Biochemist: Which surface of the target does this antibody Fv cover?

Structural biologist: A patch of neighbouring loops and strands on a DUF3060 domain-containing protein from Mycobacterium sp. ITM-2017-0098, mixing glycines and serines with hydrophobic and acidic side chains. Both the structures and the binding effects are computed, not measured, and may be mistaken.

Biochemist: The target sequence is: MCNQGAVSVSGVDNTIEIQGSCATVTVSGIENIVTVDSAGTIRASGFDNQITYRSGTPEITESGTGNTVEQG

The starting Fv is: VH: QVQLQQSGAELVKPGASVKISCKASGVTFTKDITNWVKQRPGKGLEWIGQIDSDRDTTNYNGKFKGKATLTADKSSSTAYMQLSSLSSEDSAVYFCARYFRPPRGEFEFYWGQGTSVTVSS VL: DIQMTQTTSSLSASLGDRVTISCRASQDITKNLNWYQQKPDGTVKLLIYYTSILYSGVPSRFSGSGSGTDYSLTISNLEQEDIATYFCQQGYDNPLTFGGGTKLEIK

Folding the sequences together gives this model.
Amino acid sequence: MCNQGAVSVSGVDNTIEIQGSCATVTVSGIENIVTVDSAGTIRASGFDNQITYRSGTPEITESGTGNTVEQG
Amino acid sequence: QVQLQQSGAELVKPGASVKISCKASGVTFTKDITNWVKQRPGKGLEWIGQIDSDRDTTNYNGKFKGKATLTADKSSSTAYMQLSSLSSEDSAVYFCARYFRPPRGEFEFYWGQGTSVTVSS
Amino acid sequence: DIQMTQTTSSLSASLGDRVTISCRASQDITKNLNWYQQKPDGTVKLLIYYTSILYSGVPSRFSGSGSGTDYSLTISNLEQEDIATYFCQQGYDNPLTFGGGTKLEIK
């Protein structure tokens, strides 16, 4: 449960589900799959990470290569 | 293997604009992201920005906002960078560095051969 | 912006040597560190991404390590074709930034 907190995901090939509303979600590393209910800011770094947010209008920053942040 | 071909060397006058191309041949991709990098003689590398051809989105190094404009033509697999209001500080070799995600298999990441731009005073 | 520092700008070694090139970031980049090789003719290739993963086709004599702010590239059994300038690059935060490069020469 993310109560306006900051969450970081890193490493390789992780699958993470984050419930609640985050202030910031940061994903770095390789081929991580992250789902979050909503976030104020989503930052993706590294290679081929896939981030899905369910609602809201997050401020999205994509660095690195092949990262995808989409509403799902 | 993907081959990248950048447009040829440019000799231009101060105040002009130049448009550099970076064409990829022979491939089908689900992602195609082009980075542009500046290298002045004897100097390091500077990231200018990137364009995602499928999502039609750009990200710029703030240092190059207003200087560089990135576009792409998905049908020809060609990325472009336009440099405007050229001055001597813009004389450099410019590389495209392209990330490709094929439908199957490992990503591919290649640099073009570089395009030399010389701004004569 | 994240500053990337390669304190050794130039280095000389013999064929068959093991050399290590260092790279330091001004902040933790969580292993989002790539290495590139630029040959004397100007061509550039990706060697290693995410600190230690070899890009396809890169010889196994290249390896990378590090974490946090400190990273290194190691070349074992140095060969003539390894004459090049080596750049580190962080992929953690925009703008993406490069180290100043380390030019490797073989005696």

Numbering is sequential along each chain. Binder residues carry VH or VL; the others belong to the target. What happens with VH Phe107 to Lys plus VL Gly91 to Arg?

Structural biologist: VH Phe107 has no stable contact, and VL Gly91 only grazes Ser45, Gly46, Ser63 and Gly64. Predicted binding is about the same. The lysine pairs with Glu31 and the arginine hydrogen-bonds to Gly46 and Thr65, but VL Asn34 leaves Phe47, perhaps offsetting them.

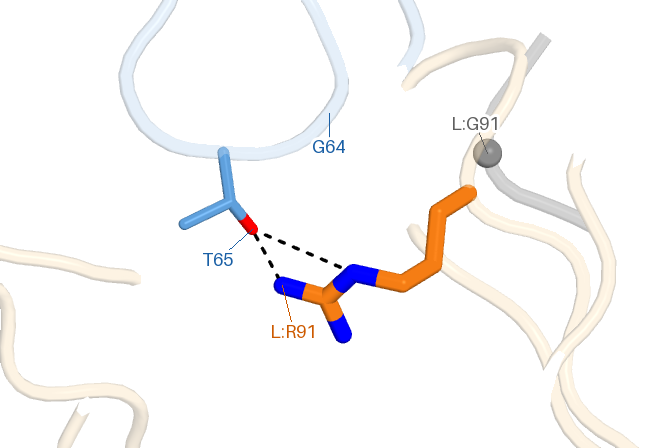
VL Gly91 to Arg near Gly64 and Thr65, with the old side chain gray, the new one orange and target residues blue. Here and below, any dashes link polar atoms that lie close in one sampled model; the text counts only contacts that most of the models share.

Biochemist: And VH Asn59 to Asp with VH Phe107 to Ser?

Structural biologist: The asparagine brushes Glu62, while the phenylalanine lacks a steady partner. The predicted effect is neutral. Both new side chains only skim the target, and VL Tyr92 loses its backbone bond to Ser45.

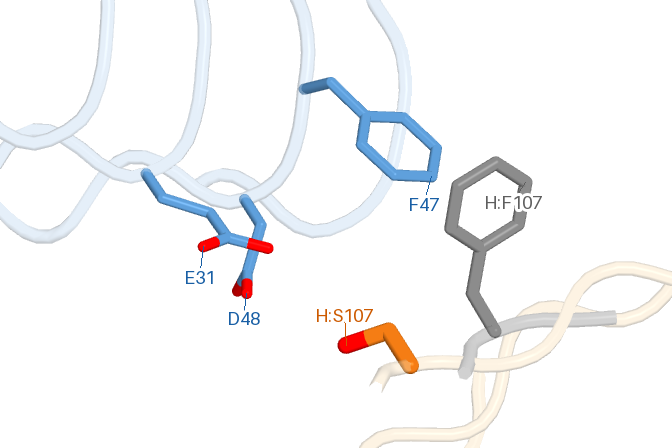
VH Phe107 to Ser, with Glu31, Phe47 and Asp48.

Biochemist: What about VH Asn59 to Asp, VL Thr30 to Ser, VL Tyr49 to Ser and VL Leu96 to Phe?

Structural biologist: VL Thr30 hydrogen-bonds to Ser28, and the framework's VL Tyr49 rests against Ile30 and Phe47; the other two graze Glu62 and Gly64. This variant is predicted to bind worse. It has no reliable pose, so lost aromatic packing is only one possible cause.

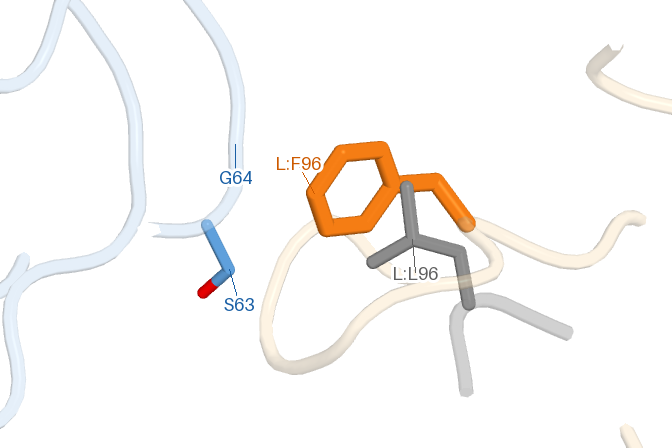
VL Leu96 to Phe beside Ser63 and Gly64.

Biochemist: VL Tyr50 to Arg, alone?

Structural biologist: This CDR-L2 tyrosine hydrogen-bonds to the Gly11 backbone and covers Val12, Gly29 and Ile30. The replacement is predicted to diminish binding. The new arrangement is uncertain, but a flexible, charged chain probably suits that nonpolar patch less than a ring does.

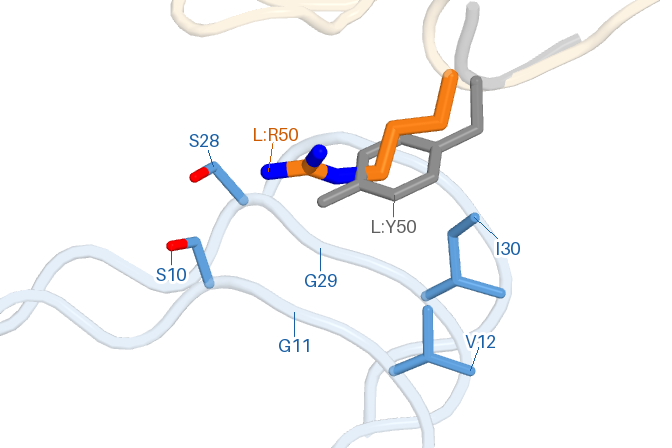
VL Tyr50 to Arg near Gly11, Val12, Gly29 and Ile30.

Biochemist: How about VL Ile53 to Met?

Structural biologist: The isoleucine scarcely reaches Ile30. No real change is predicted. Methionine lies against Val12, a contact that may be too peripheral to matter.

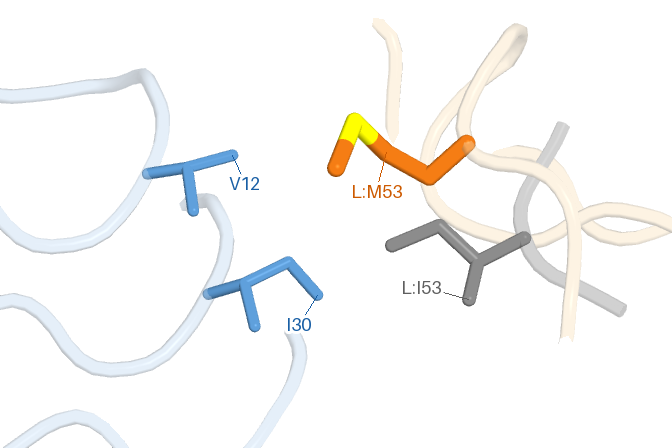
VL Ile53 to Met, with Val12 and Ile30.

Biochemist: And VL Asn32 to Leu?

Structural biologist: That CDR-L1 asparagine hydrogen-bonds to the Gly46 backbone. There is a predicted gain, and this variant succeeds the starting design as the incumbent, the base for further replacements. Leucine spreads over Ser28, Gly29, Ser45 and Gly46. These small residues probably allow close packing worth more than the lost bond.

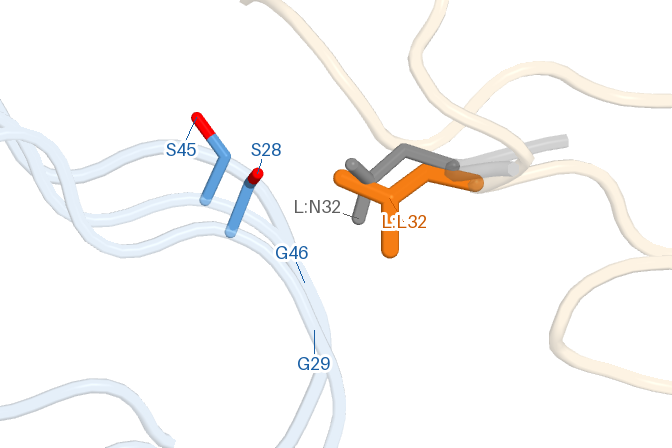
VL Asn32 to Leu amid Ser28, Gly29, Ser45 and Gly46.

Biochemist: What does VL Tyr92 to Asp do?

Structural biologist: The tyrosine's backbone bonds to Arg43 and Ser45. Predicted binding holds level. Aspartate still bonds to both and adds a salt bridge to Arg43, which may merely repay the cost of shedding water.

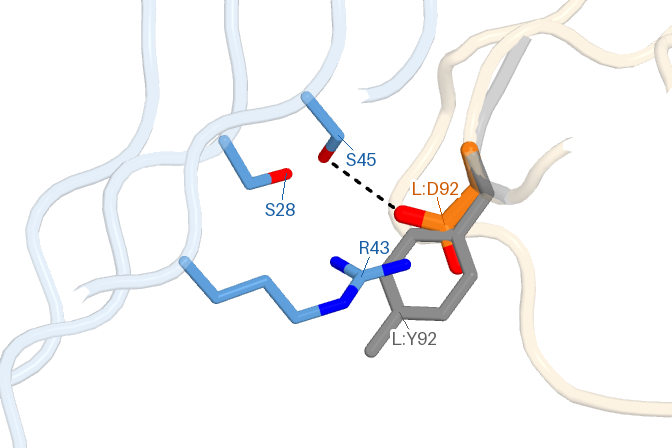
VL Tyr92 to Asp, with Ser28, Arg43 and Ser45.

Biochemist: VH Arg101 to His together with VL Leu96 to Phe?

Structural biologist: The CDR-H3 arginine forms salt bridges with Glu31 and Asp48; the leucine brushes Gly64. The predicted loss is large, and no dependable pose emerges. Lost charge pairing is plausible, but so is crowding by the phenylalanine.

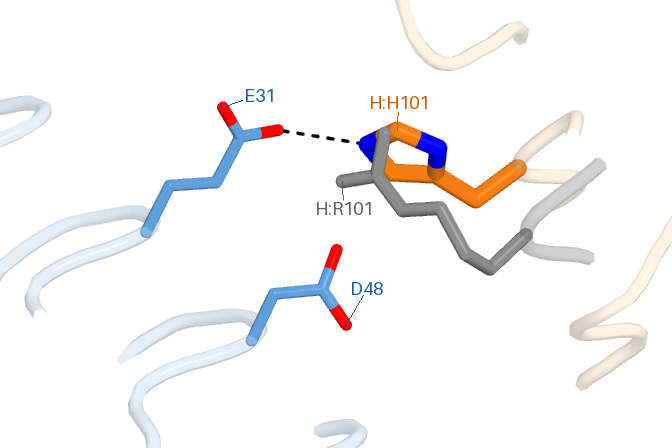
VH Arg101 to His beside Glu31 and Asp48.

Biochemist: What of VH Tyr99 to Phe with VL Tyr50 to Leu?

Structural biologist: VH Tyr99 hydrogen-bonds to Asp48 and contacts Thr65, while VL Tyr50 covers Gly11, Val12, Gly29 and Ile30. This is expected to be a weaker binder. Phenylalanine keeps its packing, but leucine retains only Ile30, and both tyrosines' hydrogen bonds disappear. Despite new bonds elsewhere, uncovering the Val12 patch probably costs.

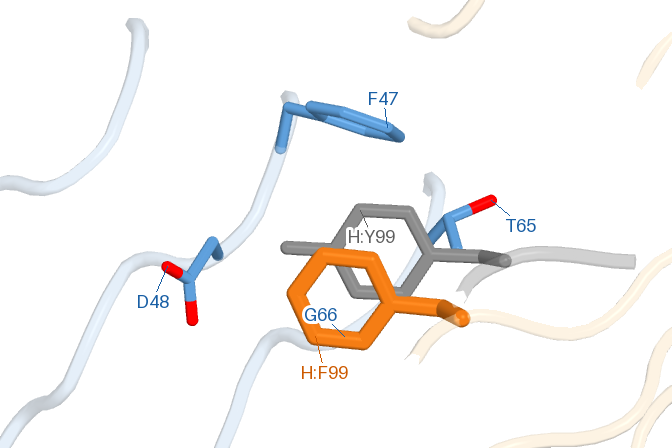
VH Tyr99 to Phe, with Phe47, Asp48, Thr65 and Gly66.

Biochemist: Now VH Lys31 to Phe, VH Arg101 to Asn, VL Ile53 to Val and VL Tyr92 to Arg?

Structural biologist: The lysine bonds to Asp48 and Gly66, the arginine to Glu31 and Asp48, and the tyrosine's backbone to Arg43 and Ser45; the isoleucine grazes Val12. The predicted effect is strongly negative. Without a trustworthy pose, I can only suspect the removal of positive charges facing Asp48.

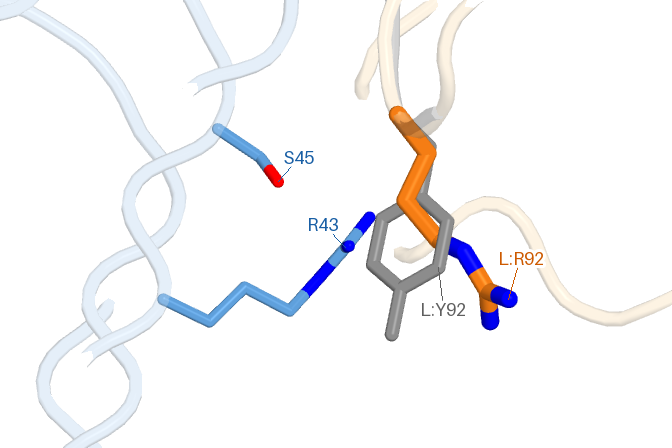
VL Tyr92 to Arg, overlaid on the incumbent's pose near Arg43 and Ser45.

Biochemist: And VH Lys31 to Glu with VL Tyr92 to Phe?

Structural biologist: Again the lysine holds Asp48 and Gly66, and the tyrosine Arg43 and Ser45. The pair is predicted to diminish binding. Phenylalanine keeps the Ser45 bond, while glutamate puts a negative charge beside Asp48, making repulsion the likelier cause.

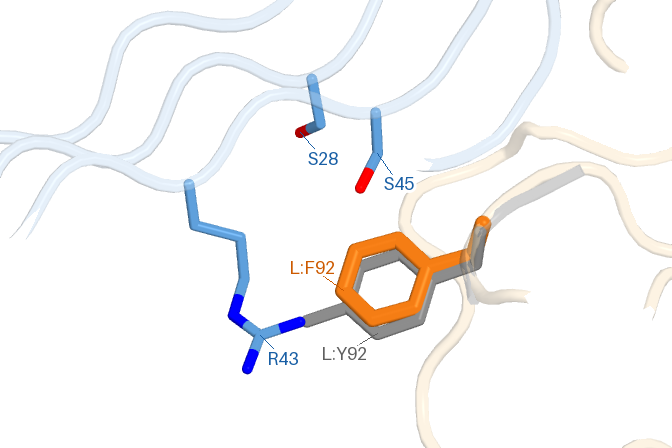
VL Tyr92 to Phe near Ser28, Arg43 and Ser45.

Biochemist: What about VH Tyr99 to Phe by itself?

Structural biologist: The tyrosine touches Thr65 and hydrogen-bonds to Asp48. Predicted binding is essentially unchanged. Phenylalanine sits against Asp48, Thr65 and Gly66, so the hydroxyl seems dispensable. That points to VL Tyr50 to Leu as the liability in the earlier pair.

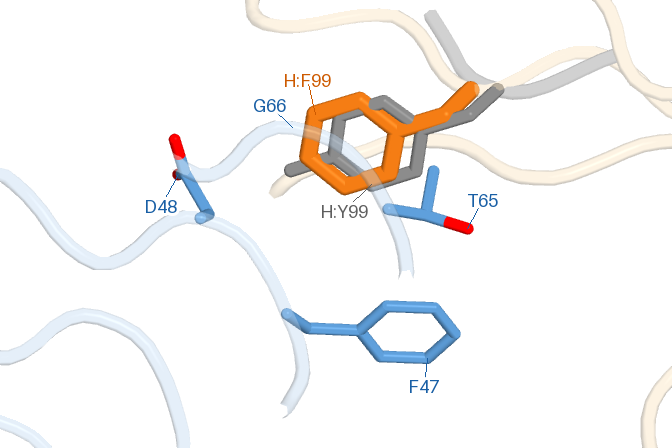
VH Tyr99 to Phe amid Phe47, Asp48, Thr65 and Gly66.

Biochemist: VL Tyr49 to His?

Structural biologist: The tyrosine lies against Ile30 and Phe47. The variant is expected to bind about equally well. Histidine keeps only Ile30, suggesting that a smaller ring suffices.

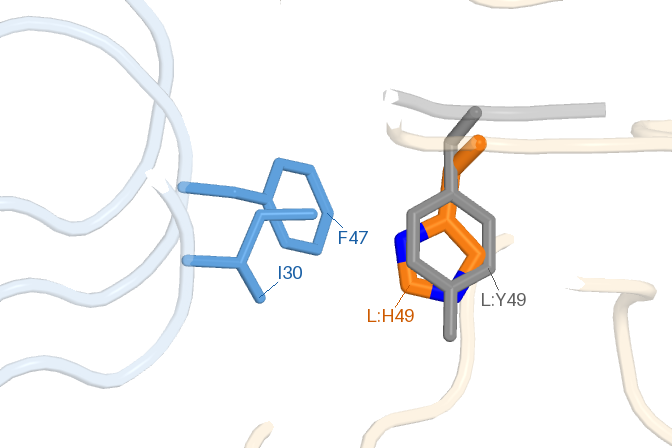
VL Tyr49 to His beside Ile30 and Phe47.

Biochemist: How does VH Asn59 to Lys with VL Gly91 to His fare?

Structural biologist: The asparagine just reaches Glu62, and the glycine skims the surface around Gly46 and Gly64. The pair is predicted to boost binding and joins VL Leu32 in the incumbent. Lysine forms a salt bridge with Glu62. Histidine nestles against Phe47 and Gly64, hydrogen-bonds to Thr65 and bonds backbone to backbone with Gly46. Charge pairing and space filling may both contribute.

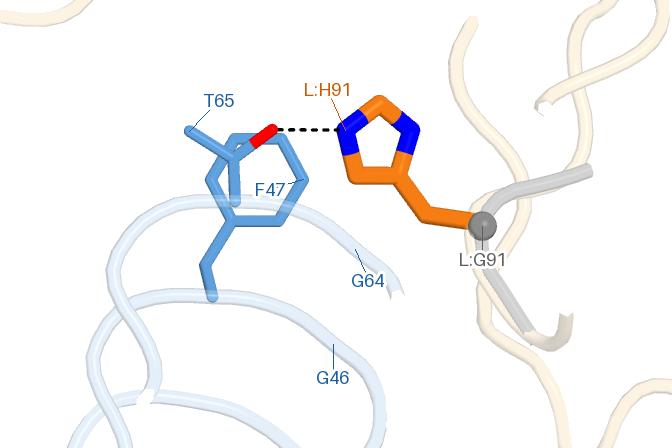
VL Gly91 to His amid Gly46, Phe47, Gly64 and Thr65.

Biochemist: And VH Arg55 to Lys with VL His91 to Ala?

Structural biologist: The CDR-H2 arginine pairs with Glu62, bonds to the Asn67 backbone and touches Thr68; the histidine spans Gly46, Phe47, Gly64 and Thr65. This variant is predicted to bind far worse. Lysine hardly reaches the target, and alanine keeps only Phe47. Charge alone apparently cannot reproduce arginine's contacts, though either replacement could dominate the loss.

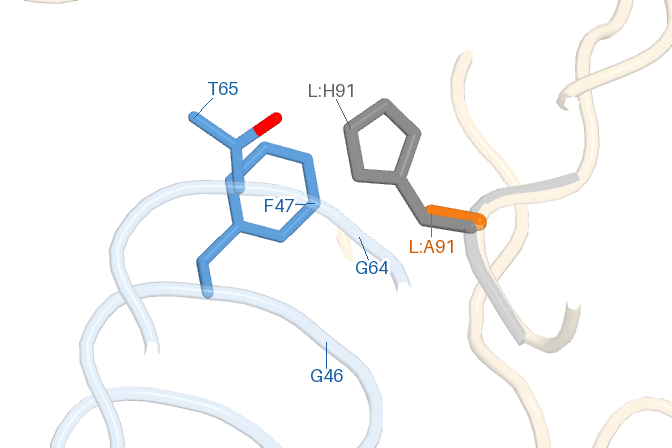
VL His91 to Ala, with Gly46, Phe47, Gly64 and Thr65.

Biochemist: What does VL Leu96 to Asp do?

Structural biologist: This CDR-L3 leucine now rests on Gly64. The predicted effect is negative. Aspartate finds no lasting contact, and VH Lys59 loses its salt bridge to Glu62. A short, charged side chain probably fits poorly where nonpolar packing was.

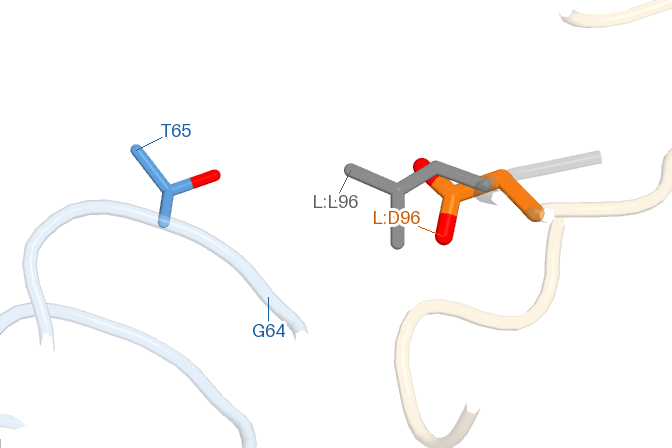
VL Leu96 to Asp near Gly64 and Thr65.

Biochemist: VL His91 to Phe?

Structural biologist: Histidine contacts Phe47 and Gly64 and bonds to Gly46 and Thr65. A loss is predicted. Phenylalanine preserves all but the Thr65 hydrogen bond, and VH Arg55 releases Asn67, so the ring's polarity likely matters alongside its shape.

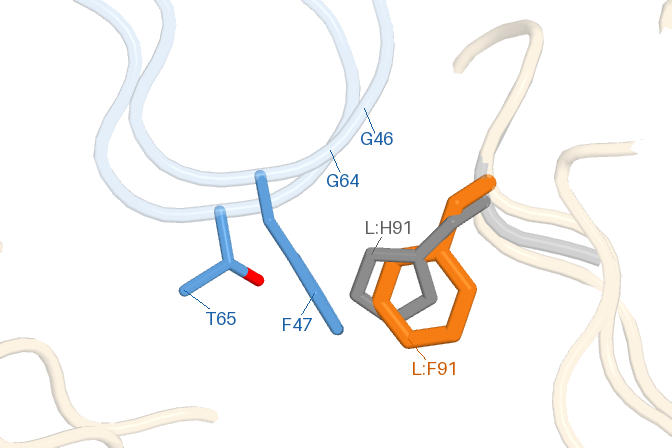
VL His91 to Phe beside Gly46, Phe47, Gly64 and Thr65.

Biochemist: What about VH Ile33 to Val, VH Tyr99 to Phe, VH Glu106 to Arg and VH Phe107 to Met?

Structural biologist: The isoleucine touches Thr65 and Gly66, and the tyrosine Phe47, Asp48 and Thr65. The glutamate has no stable partner, and VH Phe107 grazes Glu31. This variant is expected to be a stronger binder and becomes the incumbent. Arginine forms salt bridges with Asp13 and Glu31, while methionine and VH Phe109 settle against Phe47. Valine keeps Thr65, which also bonds to VH Asn35, and VH Phe99 adds Gly66. Better charge matching and enclosure of Phe47 are plausible reasons, but no single replacement can take the credit.

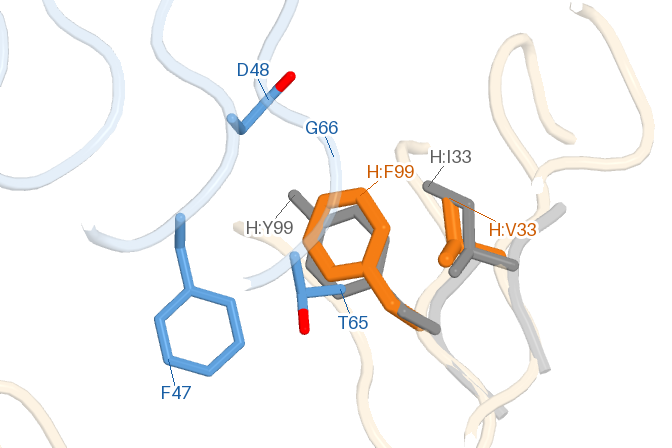
VH Tyr99 to Phe and VH Ile33 to Val, with Phe47, Asp48, Thr65 and Gly66.

Biochemist: Which design is best overall?

Structural biologist: That incumbent, predicted to bind far better than the start. It carries VL Leu32 and His91, with VH Val33, Lys59, Phe99, Arg106 and Met107.

Its sequence is: VH: QVQLQQSGAELVKPGASVKISCKASGVTFTKDVTNWVKQRPGKGLEWIGQIDSDRDTTKYNGKFKGKATLTADKSSSTAYMQLSSLSSEDSAVYFCARFFRPPRGRMEFYWGQGTSVTVSS VL: DIQMTQTTSSLSASLGDRVTISCRASQDITKLLNWYQQKPDGTVKLLIYYTSILYSGVPSRFSGSGSGTDYSLTISNLEQEDIATYFCQQHYDNPLTFGGGTKLEIK

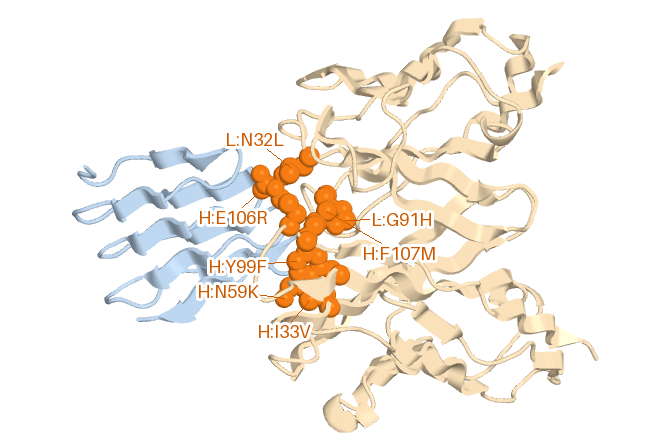
The final complex, with the target pale blue, the binder pale orange and side chains that differ from the start as orange spheres.

Biochemist: So what does this target want from a binder?

Structural biologist: The predictions favor positive side chains facing its acids: VH Lys31 and VH Arg101 at Asp48, VH Arg106 at Asp13 and Glu31, and VH Arg55 and VH Lys59 at Glu62, although that evidence comes from combined replacements. They also favor nonpolar packing around Phe47, as from VH Phe99 and VH Met107.

Single replacements give clearer support for VL Leu32 over the serines and glycines, VL Tyr50 across Val12 and Ile30, and VL His91 as a ring that hydrogen-bonds to Thr65. The predictions argue against acids at VH position 31 or VL position 96, against stripping positive charge near Asp48, and against giving up the VL Tyr50 ring. Extra contacts from VL positions 53 and 92 bring no evident predicted gain.